# Substitutions in a nanobody against a Bacillus DUF4926 protein

The target is a DUF4926 domain-containing protein from Bacillus.

Target sequence: MKFEQYETVVLIEDDPTEDLKKGEVGTVVMIFTEPEEAYEVEFVDEEGKTKVQKAFLPEKLKKYL

Starting nanobody, numbered sequentially along the chain: DVQLVESGGGLVNPGGSLRLSCAASGRLLRTAAMGWFRQAPGKEREFVVAITSGGKTYDAVSLEGRFTISRDNAKNTVYLQINSLRPEDTAVYYCASSVGRIYDGELREETVNYWGQGTLVTVSS

Predicted starting complex, target first:
């Protein structure tokens, strides 16, 4: 798979439905392989609480490190 | 990248206090949480304390509030104040940074992005 669980990833384009901008940093919390490869990514606020959690296709993401 | 460098470890008497520092350099994300873990001889590394970019702090309940974290953003440095030291506090203390979730009042080790090299604290018995 392109990413591992708990890996830090970065959005490579905006997600206006969730008000997320290109460059937002999140954590992979689940990996899906069916019907297609997708990654559940959690974005947190400044207090460490979930702000947004949703699935992204791998081409929407890149590795942080 | 990011480097975390701990300092301030050493030998202390029981009941004493010690302040550890962790200086961050490189491209640390402004939103990153910072924290401390420790590893005693023969044990797994465990969470001690963390501070979010917003300044909220979290500490391990088992440590009874003896460990306090603070942050100096101008110096890119976090501090760990350890009070009422006990022999069981003897461990290597590691600085950590993460953009991961705070879960049940602690920073999950598996979400840590960068680790320091560690600094040894020895409490005489």
């Amino acid at each position: 798979m392109k990413f591992e669980q708990y890996e830090t990833v970065v959005l490579i384009e905006d997600d206006p439905t969730e008000d997320l901008k290109k460059g937002e940093v999140g954590t992979v919390v689940m990996i899906f392989t069916e019907p297609e490869e997708a990654y559940e990514v959690e974005f947190v606020d400044e207090e460490g609480k979930t702000k947004v959690q949703k699935a992204f296709l791998p081409e929407k993401l890149k590795k942080y490190l | 990248d990011v480097q975390l460098v701990e300092s301030g470890g050493g030998l202390v008497n029981p009941g004493g206090s010690l302040r550890l520092s962790c200086a961050a350099s490189g491209r640390l994300l402004r939103t990153a949480a910072m924290g401390w873990f420790r590893q005693a001889p023969g044990k797994e590394r465990e969470f001690v304390v963390a501070i979010t970019s917003g300044g909220k702090t979290y500490d391990a309940v088992s440590l009874e509030g003896r460990f306090t974290i603070s942050r100096d953003n101008a110096k890119n440095t976090v501090y760990l104040q350890i009070n009422s030291l006990r022999p069981e506090d003897t461990a290597v203390y590691y600085c950590a940074s993460s953009v991961g979730r705070i879960y049940d009042g602690e920073l999950r080790e598996e979400t840590v992005n960068y680790w320091g090299q560690g600094t040894l604290v020895t409490v005489s018995s």

All structures and outcomes here are computed rather than measured, and real binding may differ.

1. The first variant carries R30→E and I102→Q. Binder R30 in CDR1 grazes target E46, while I102 in CDR3 rests against target G48 and shares a backbone hydrogen bond with it. The modelled interface deteriorates, and the variant cannot be placed reliably. A new negative charge near E46 or the loss of nonpolar packing at G48 could be responsible. The starting design remains the baseline.

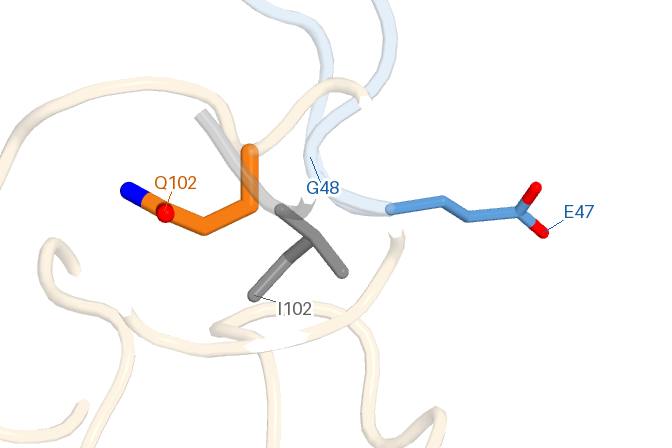
I102→Q on the baseline's pose near target E47 and G48, with the old side chain gray, the new one orange and target residues blue. The close-ups each come from a single predicted structure, whose polar contacts are dashed; the text follows the consensus of the predictions, so the two can differ.

2. Next come L29→K, G54→M, Y58→R and R108→G. Binder L29 lies against target V25 and Y64. In CDR2, G54 and Y58 hydrogen-bond to the backbones of target E46 and E47 respectively, and in CDR3, R108 bonds to target Y6. Together the substitutions make the modelled interface deteriorate. No dependable pose emerges, and with contacts disturbed in every CDR, no single cause can be identified.

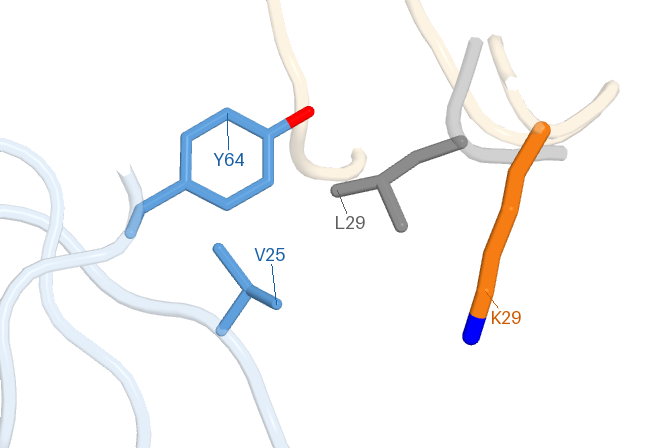
L29→K, overlaid on the baseline's pose beside target V25 and Y64.

3. This variant combines R27→K, Y58→H, G100→Y and E110→Q. Binder R27 brushes target Y64, Y58 bonds to the target E47 backbone, G100 lightly meets target T27 and V44, and E110 leans on target Y6. The modelled interface deteriorates, leaving the placement uncertain. A tyrosine ring may not fit where glycine sat, although the other substitutions could matter as much.

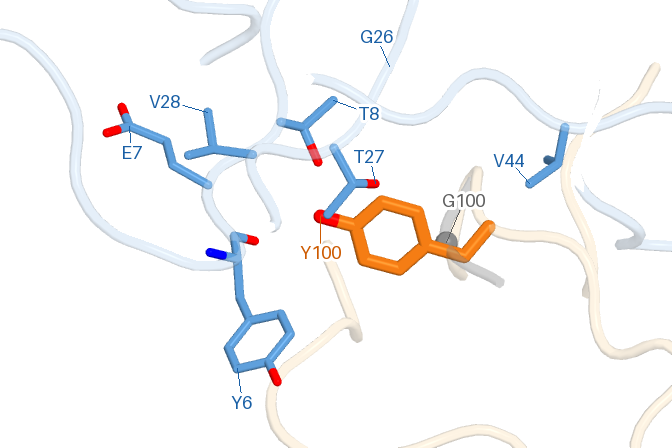
G100→Y, overlaid on the baseline's pose near target T8, T27 and V44.

4. R108→H alone replaces the binder arginine that hydrogen-bonds to target Y6. The result is a deterioration of the modelled interface, with no trustworthy pose. Histidine is shorter and usually uncharged, so it may be unable to reproduce arginine's interactions. The baseline keeps R108.

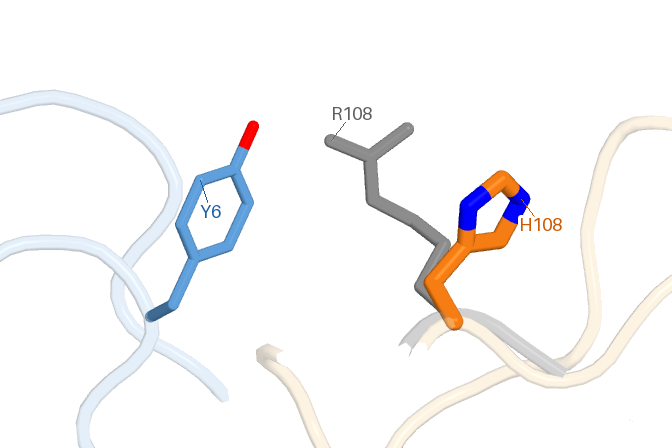
R108→H, overlaid on the baseline's pose beside target Y6.

5. Two CDR3 substitutions, V99→Y and Y114→L, are made together. Binder V99 sits against target T8 and V25, and Y114 against target Y64 and L65. The modelled interface improves greatly, and this variant becomes the baseline. Y99 keeps the valine's contacts and also reaches target Y64, adding both packing and a hydrogen bond, whereas L114 makes no lasting contact. Elsewhere, binder L29 leaves target V25, and binder K56 comes near the like-charged target K49. The longer reach of Y99 is a plausible source of the gain, but the two substitutions are not separated here.

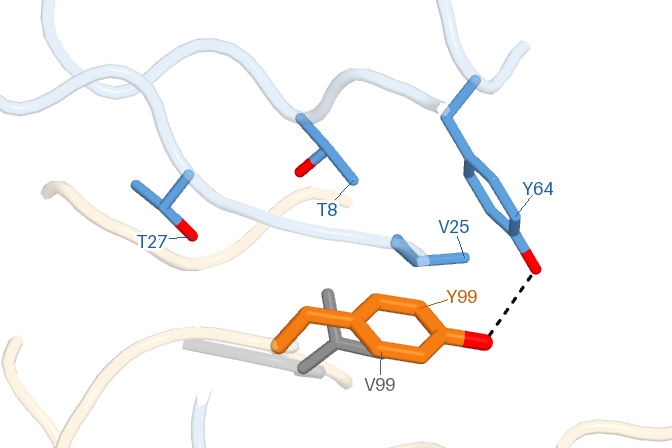
V99→Y among target T8, V25, T27 and Y64.

6. The next variant carries T31→F, T111→V, N113→A and L114→V. In the baseline, binder T31 and L114 have no consistent partner, T111 skims target Y6 and T27, and N113 only grazes target T8, Y64 and L65. Again the modelled interface improves, and all four substitutions are carried forward. V111 settles against target T27, and A113 against target T8 and Y64, while binder Y99 gives up its packing with T8. V114 brushes target Y64 and L65, and F31 makes no regular contact. Small nonpolar side chains may fit these strand surfaces more closely than polar ones, though the credit belongs to the set.

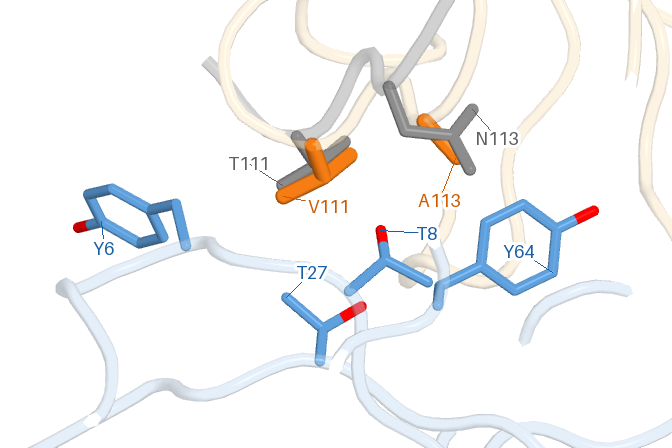
N113→A and T111→V with target Y6, T8, T27 and Y64.

7. Y58→V and Y99→G replace two binder tyrosines. Y58 bonds to the target E47 backbone, and Y99 covers target V25 and Y64, hydrogen-bonding to the latter. The modelled interface deteriorates sharply. V58 makes no stable contact, G99 only skims target T27 and V44, and binder K56 no longer lies against E47. Binder L29 gains packing with V25 and Y64, but this apparently cannot make up for the lost rings and hydrogen bonds.

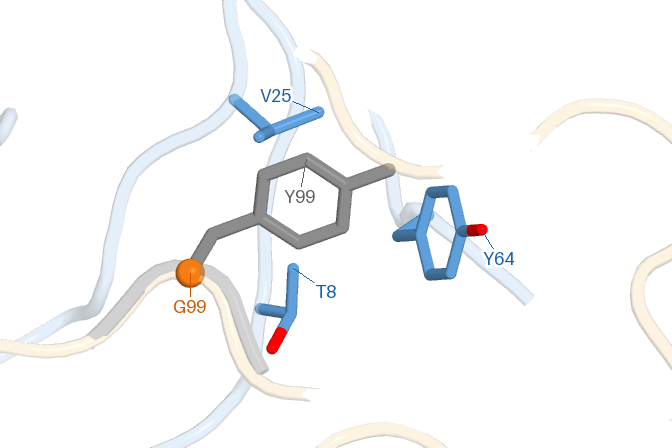
Y99→G beside target T8, V25 and Y64.

8. E110→V changes the CDR3 glutamate that rests on target Y6. A large deterioration of the modelled interface follows, and the binder has no reliable placement. Valine is short, branched and uncharged, so the site may depend on glutamate's reach, its charge or both.

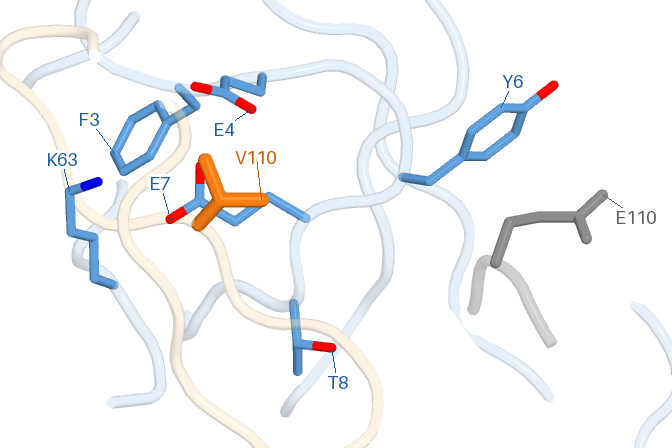
E110→V, overlaid on the baseline's pose near target E4, Y6 and K63.

9. I102→L exchanges one isomer for another where the binder both packs and forms a backbone hydrogen bond with target G48. The modelled interface deteriorates markedly. L102 keeps the bond but not the packing, and binder K56 and Y58 lose their contacts with target E47. New contacts, from binder S53 to the target E46 backbone and from V111 to target Y6, do not compensate. Isoleucine branches closer to the backbone than leucine, a shape that may seat it better against this target loop.

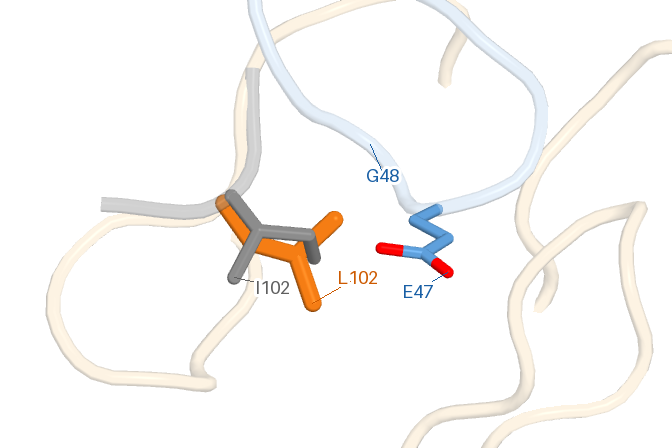
I102→L beside target E47 and G48.

10. L29→F and S53→A alter two binder residues with only faint contacts, to target Y64 and E46 respectively. Here the modelled interface deteriorates severely. F29 finds no regular partner, while A53 gains packing and a backbone hydrogen bond with E46. However, binder K56 and Y58 lose target E47, and I102 loses its packing with target G48. The closer approach to E46 may come at the expense of the rest of that loop.

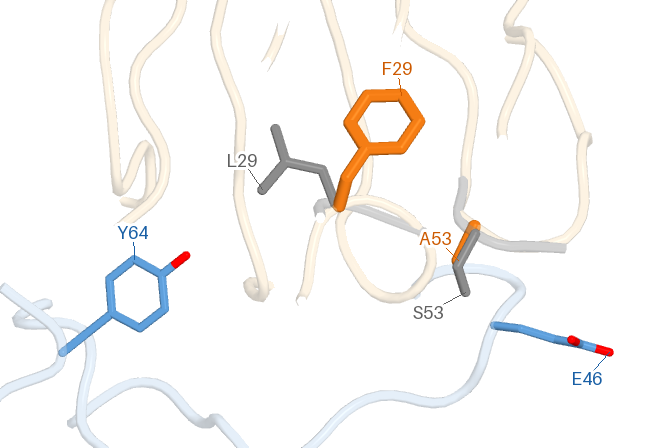
S53→A and L29→F with target E46 and Y64.

11. Y99→K puts a flexible, charged side chain in place of the binder ring that lies over target V25 and bonds to target Y64. The modelled interface deteriorates greatly, and no credible pose is found. Lysine probably suits this largely nonpolar patch poorly, since it has no flat face and its charge is costly to bury.

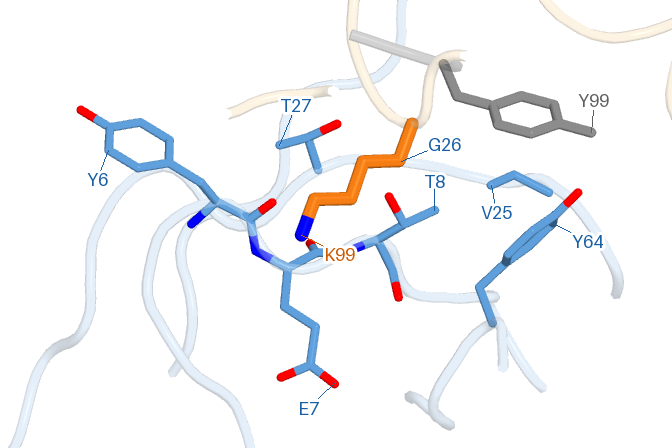
Y99→K, overlaid on the baseline's pose near target T8, V25 and Y64.

12. T52→N changes the CDR2 threonine that hydrogen-bonds to the target E46 backbone and lies against target E47. Although both side chains are polar, the modelled interface deteriorates steeply and the pose becomes uncertain. Asparagine holds its polar groups farther out and lacks a methyl group, so it may be unable to bond and pack in the same space.

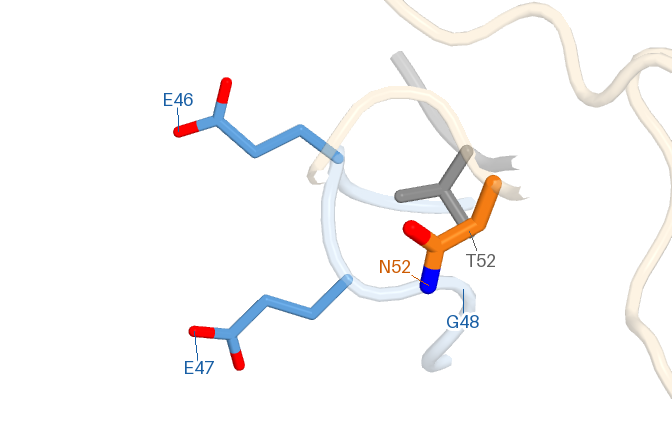
T52→N beside target E46, E47 and G48.

13. A33→T enlarges a CDR1 residue that has no regular contact with the target. The modelled interface improves, and the variant becomes the baseline. T33 makes no such contact either, so the contacts do not explain the gain. An indirect effect on the binder's loops is possible.

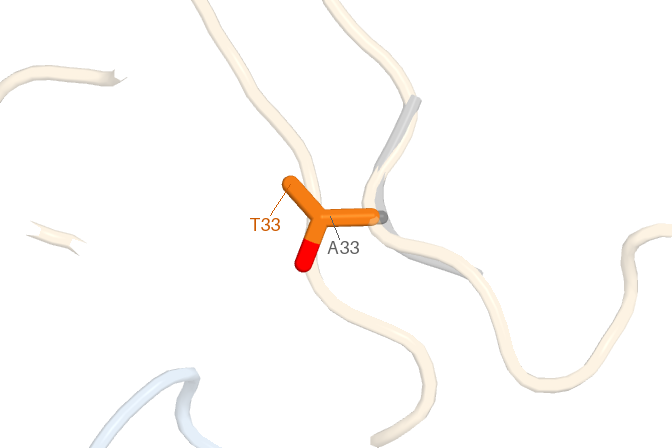
A33→T, with no target residue close enough to be drawn.

14. This variant combines T52→R, Y99→W, G100→Q and A113→H. Binder T52 engages target E46 and E47, Y99 covers target V25 and Y64, G100 skims target T27 and V44, and A113 fits against target T8 and Y64. The modelled interface deteriorates heavily, with no dependable pose. Every replacement is larger than the original, so crowding is plausible, but it cannot be traced to one position.

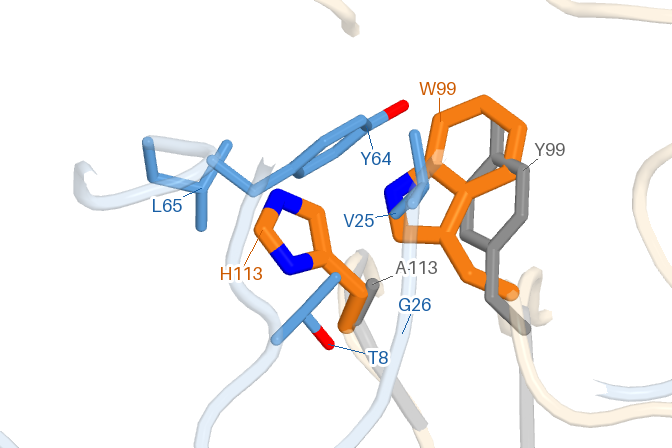
Y99→W and A113→H, overlaid on the baseline's pose near target T8, V25, Y64 and L65.

15. T52→S, S98→G, Y99→I and R101→M come next. Binder T52 meets target E46 and E47, S98 has no consistent partner, Y99 meets target V25 and Y64, and R101 packs and forms a salt bridge with target E42. The deterioration of the modelled interface is large, and the placement is unreliable. Methionine cannot form the salt bridge, nor isoleucine the tyrosine's hydrogen bond. Either loss could contribute, as could the other two substitutions.

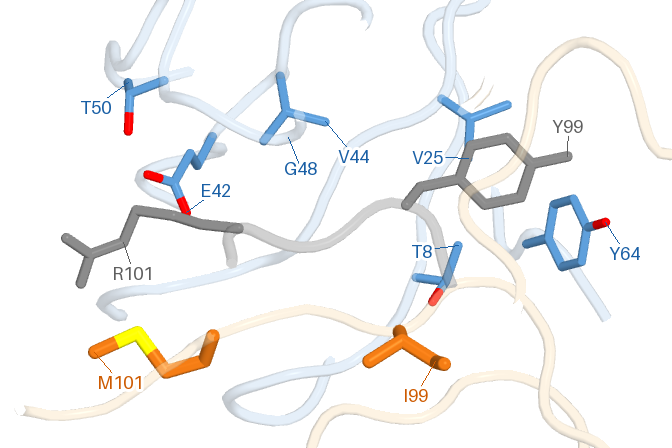
R101→M and Y99→I, overlaid on the baseline's pose near target V25, E42 and Y64.

16. Y99→W is now made alone, replacing the binder tyrosine that packs with target V25 and Y64 and hydrogen-bonds to Y64. The modelled interface deteriorates strongly. W99 still lies against both residues, but the hydrogen bond disappears, and binder R27 loses its packing with Y64. An aromatic ring is apparently not enough: the site seems to favor tyrosine's particular size and hydroxyl group.

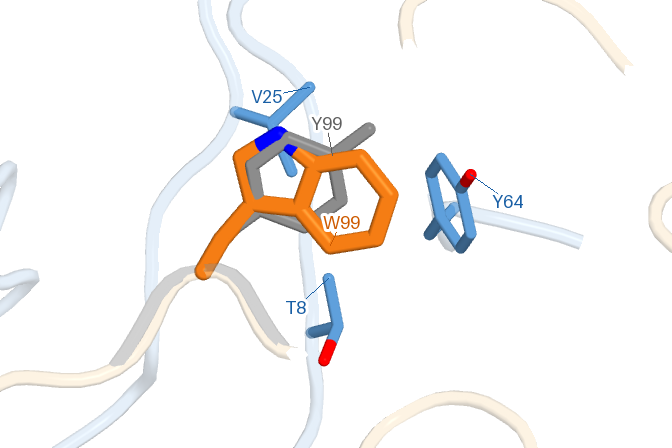
Y99→W among target T8, V25 and Y64.

17. Y58→D and I102→V change the binder residues that hold the target E47 backbone and G48 respectively. The modelled interface deteriorates, though less drastically. V102, branched like isoleucine, keeps both the packing and the backbone bond with G48, but D58 makes no lasting contact. Binder K56 loses a salt bridge with E47 and R27 leaves target Y64, while V111 gains target Y6. A short, acidic residue near an acidic loop is the likelier cause, although neither substitution is tested alone.

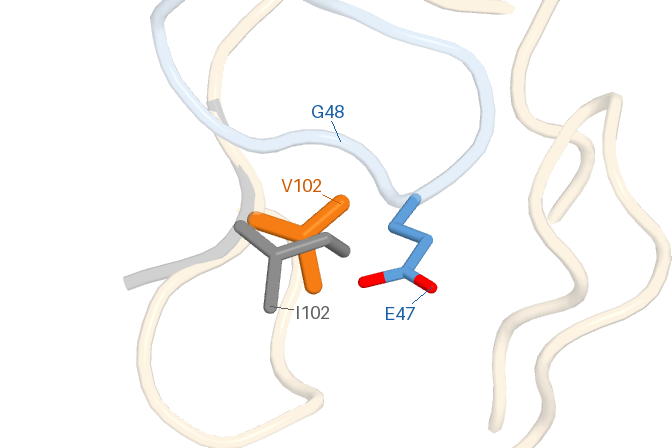
I102→V beside target E47 and G48.

18. T52→F places a large ring where the binder's threonine bonds to the target E46 backbone and rests against target E47. The modelled interface deteriorates substantially. F52 lies against target E47 and G48 but cannot supply the hydrogen bond. The binder also loses the K56 salt bridge to E47, and the packing of I102 with G48 and of V111 with target T27. The ring probably displaces neighboring contacts that threonine leaves room for.

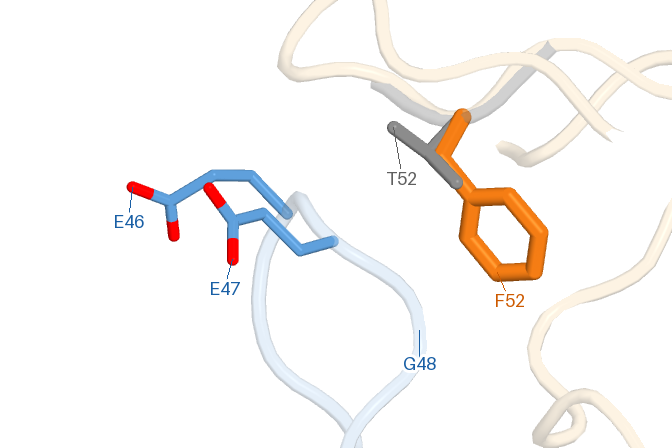
T52→F beside target E46, E47 and G48.

19. G54→Y and G100→N add side chains to two binder glycines. G54 shares a backbone hydrogen bond with target E46, and G100 lightly meets target T27 and V44. The modelled interface deteriorates greatly, and no pose can be trusted. Either position may need glycine's small size or backbone flexibility, and the baseline keeps both.

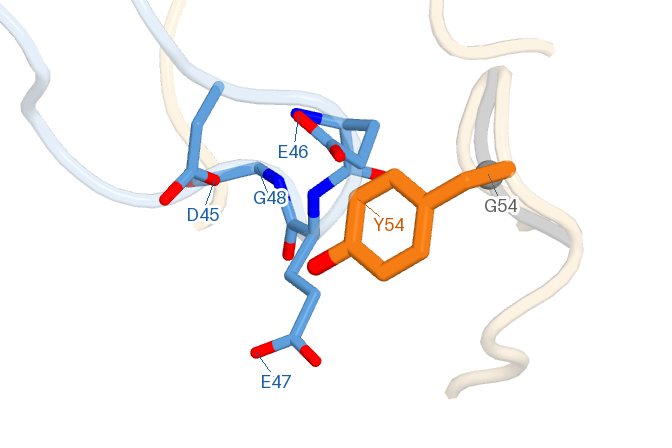
G54→Y, overlaid on the baseline's pose near target D45, E46, E47 and G48.

The best design is variant 13, which differs from the start by T31→F, A33→T, V99→Y, T111→V, N113→A and Y114→V. Its modelled interface is greatly improved and is predicted with confidence.

Final sequence: DVQLVESGGGLVNPGGSLRLSCAASGRLLRFATMGWFRQAPGKEREFVVAITSGGKTYDAVSLEGRFTISRDNAKNTVYLQINSLRPEDTAVYYCASSYGRIYDGELREEVVAVWGQGTLVTVSS

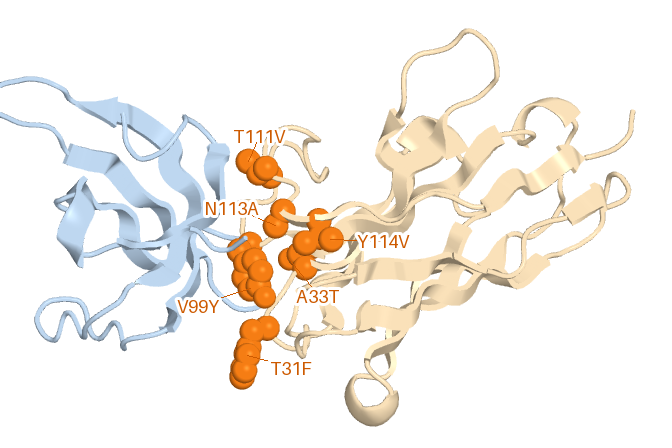
The final complex, with the target pale blue, the binder pale orange and side chains that differ from the start as orange spheres.

Against this target, the predictions favor a binder that covers the strand surface while holding the loop from E46 to G48. On the strand side, they favor tyrosine at binder position 99, lying over target V25 and hydrogen-bonding to Y64. Lysine and tryptophan are poor replacements. Small nonpolar residues, adopted as part of a set, suit positions 111 and 113, facing target T27, T8 and Y64. Binder E110 against target Y6 and R101 paired with target E42 are worth keeping, though R101 is never changed alone. So is R108, on the evidence of the starting design.

At the target loop, the predictions favor precise hydrogen bonds to the backbone, made by binder T52, G54, Y58 and I102, together with a salt bridge from K56 to target E47. Position 52 appears to need a compact hydroxyl-bearing side chain like threonine, and position 102 one that branches near the backbone like isoleucine. Away from direct contact, threonine is preferred to alanine at position 33. The changes to avoid are bulk at position 52, leucine at 102, valine at 110 and, on the weaker evidence of combined substitutions, replacing Y58 or the glycines at 54 and 100.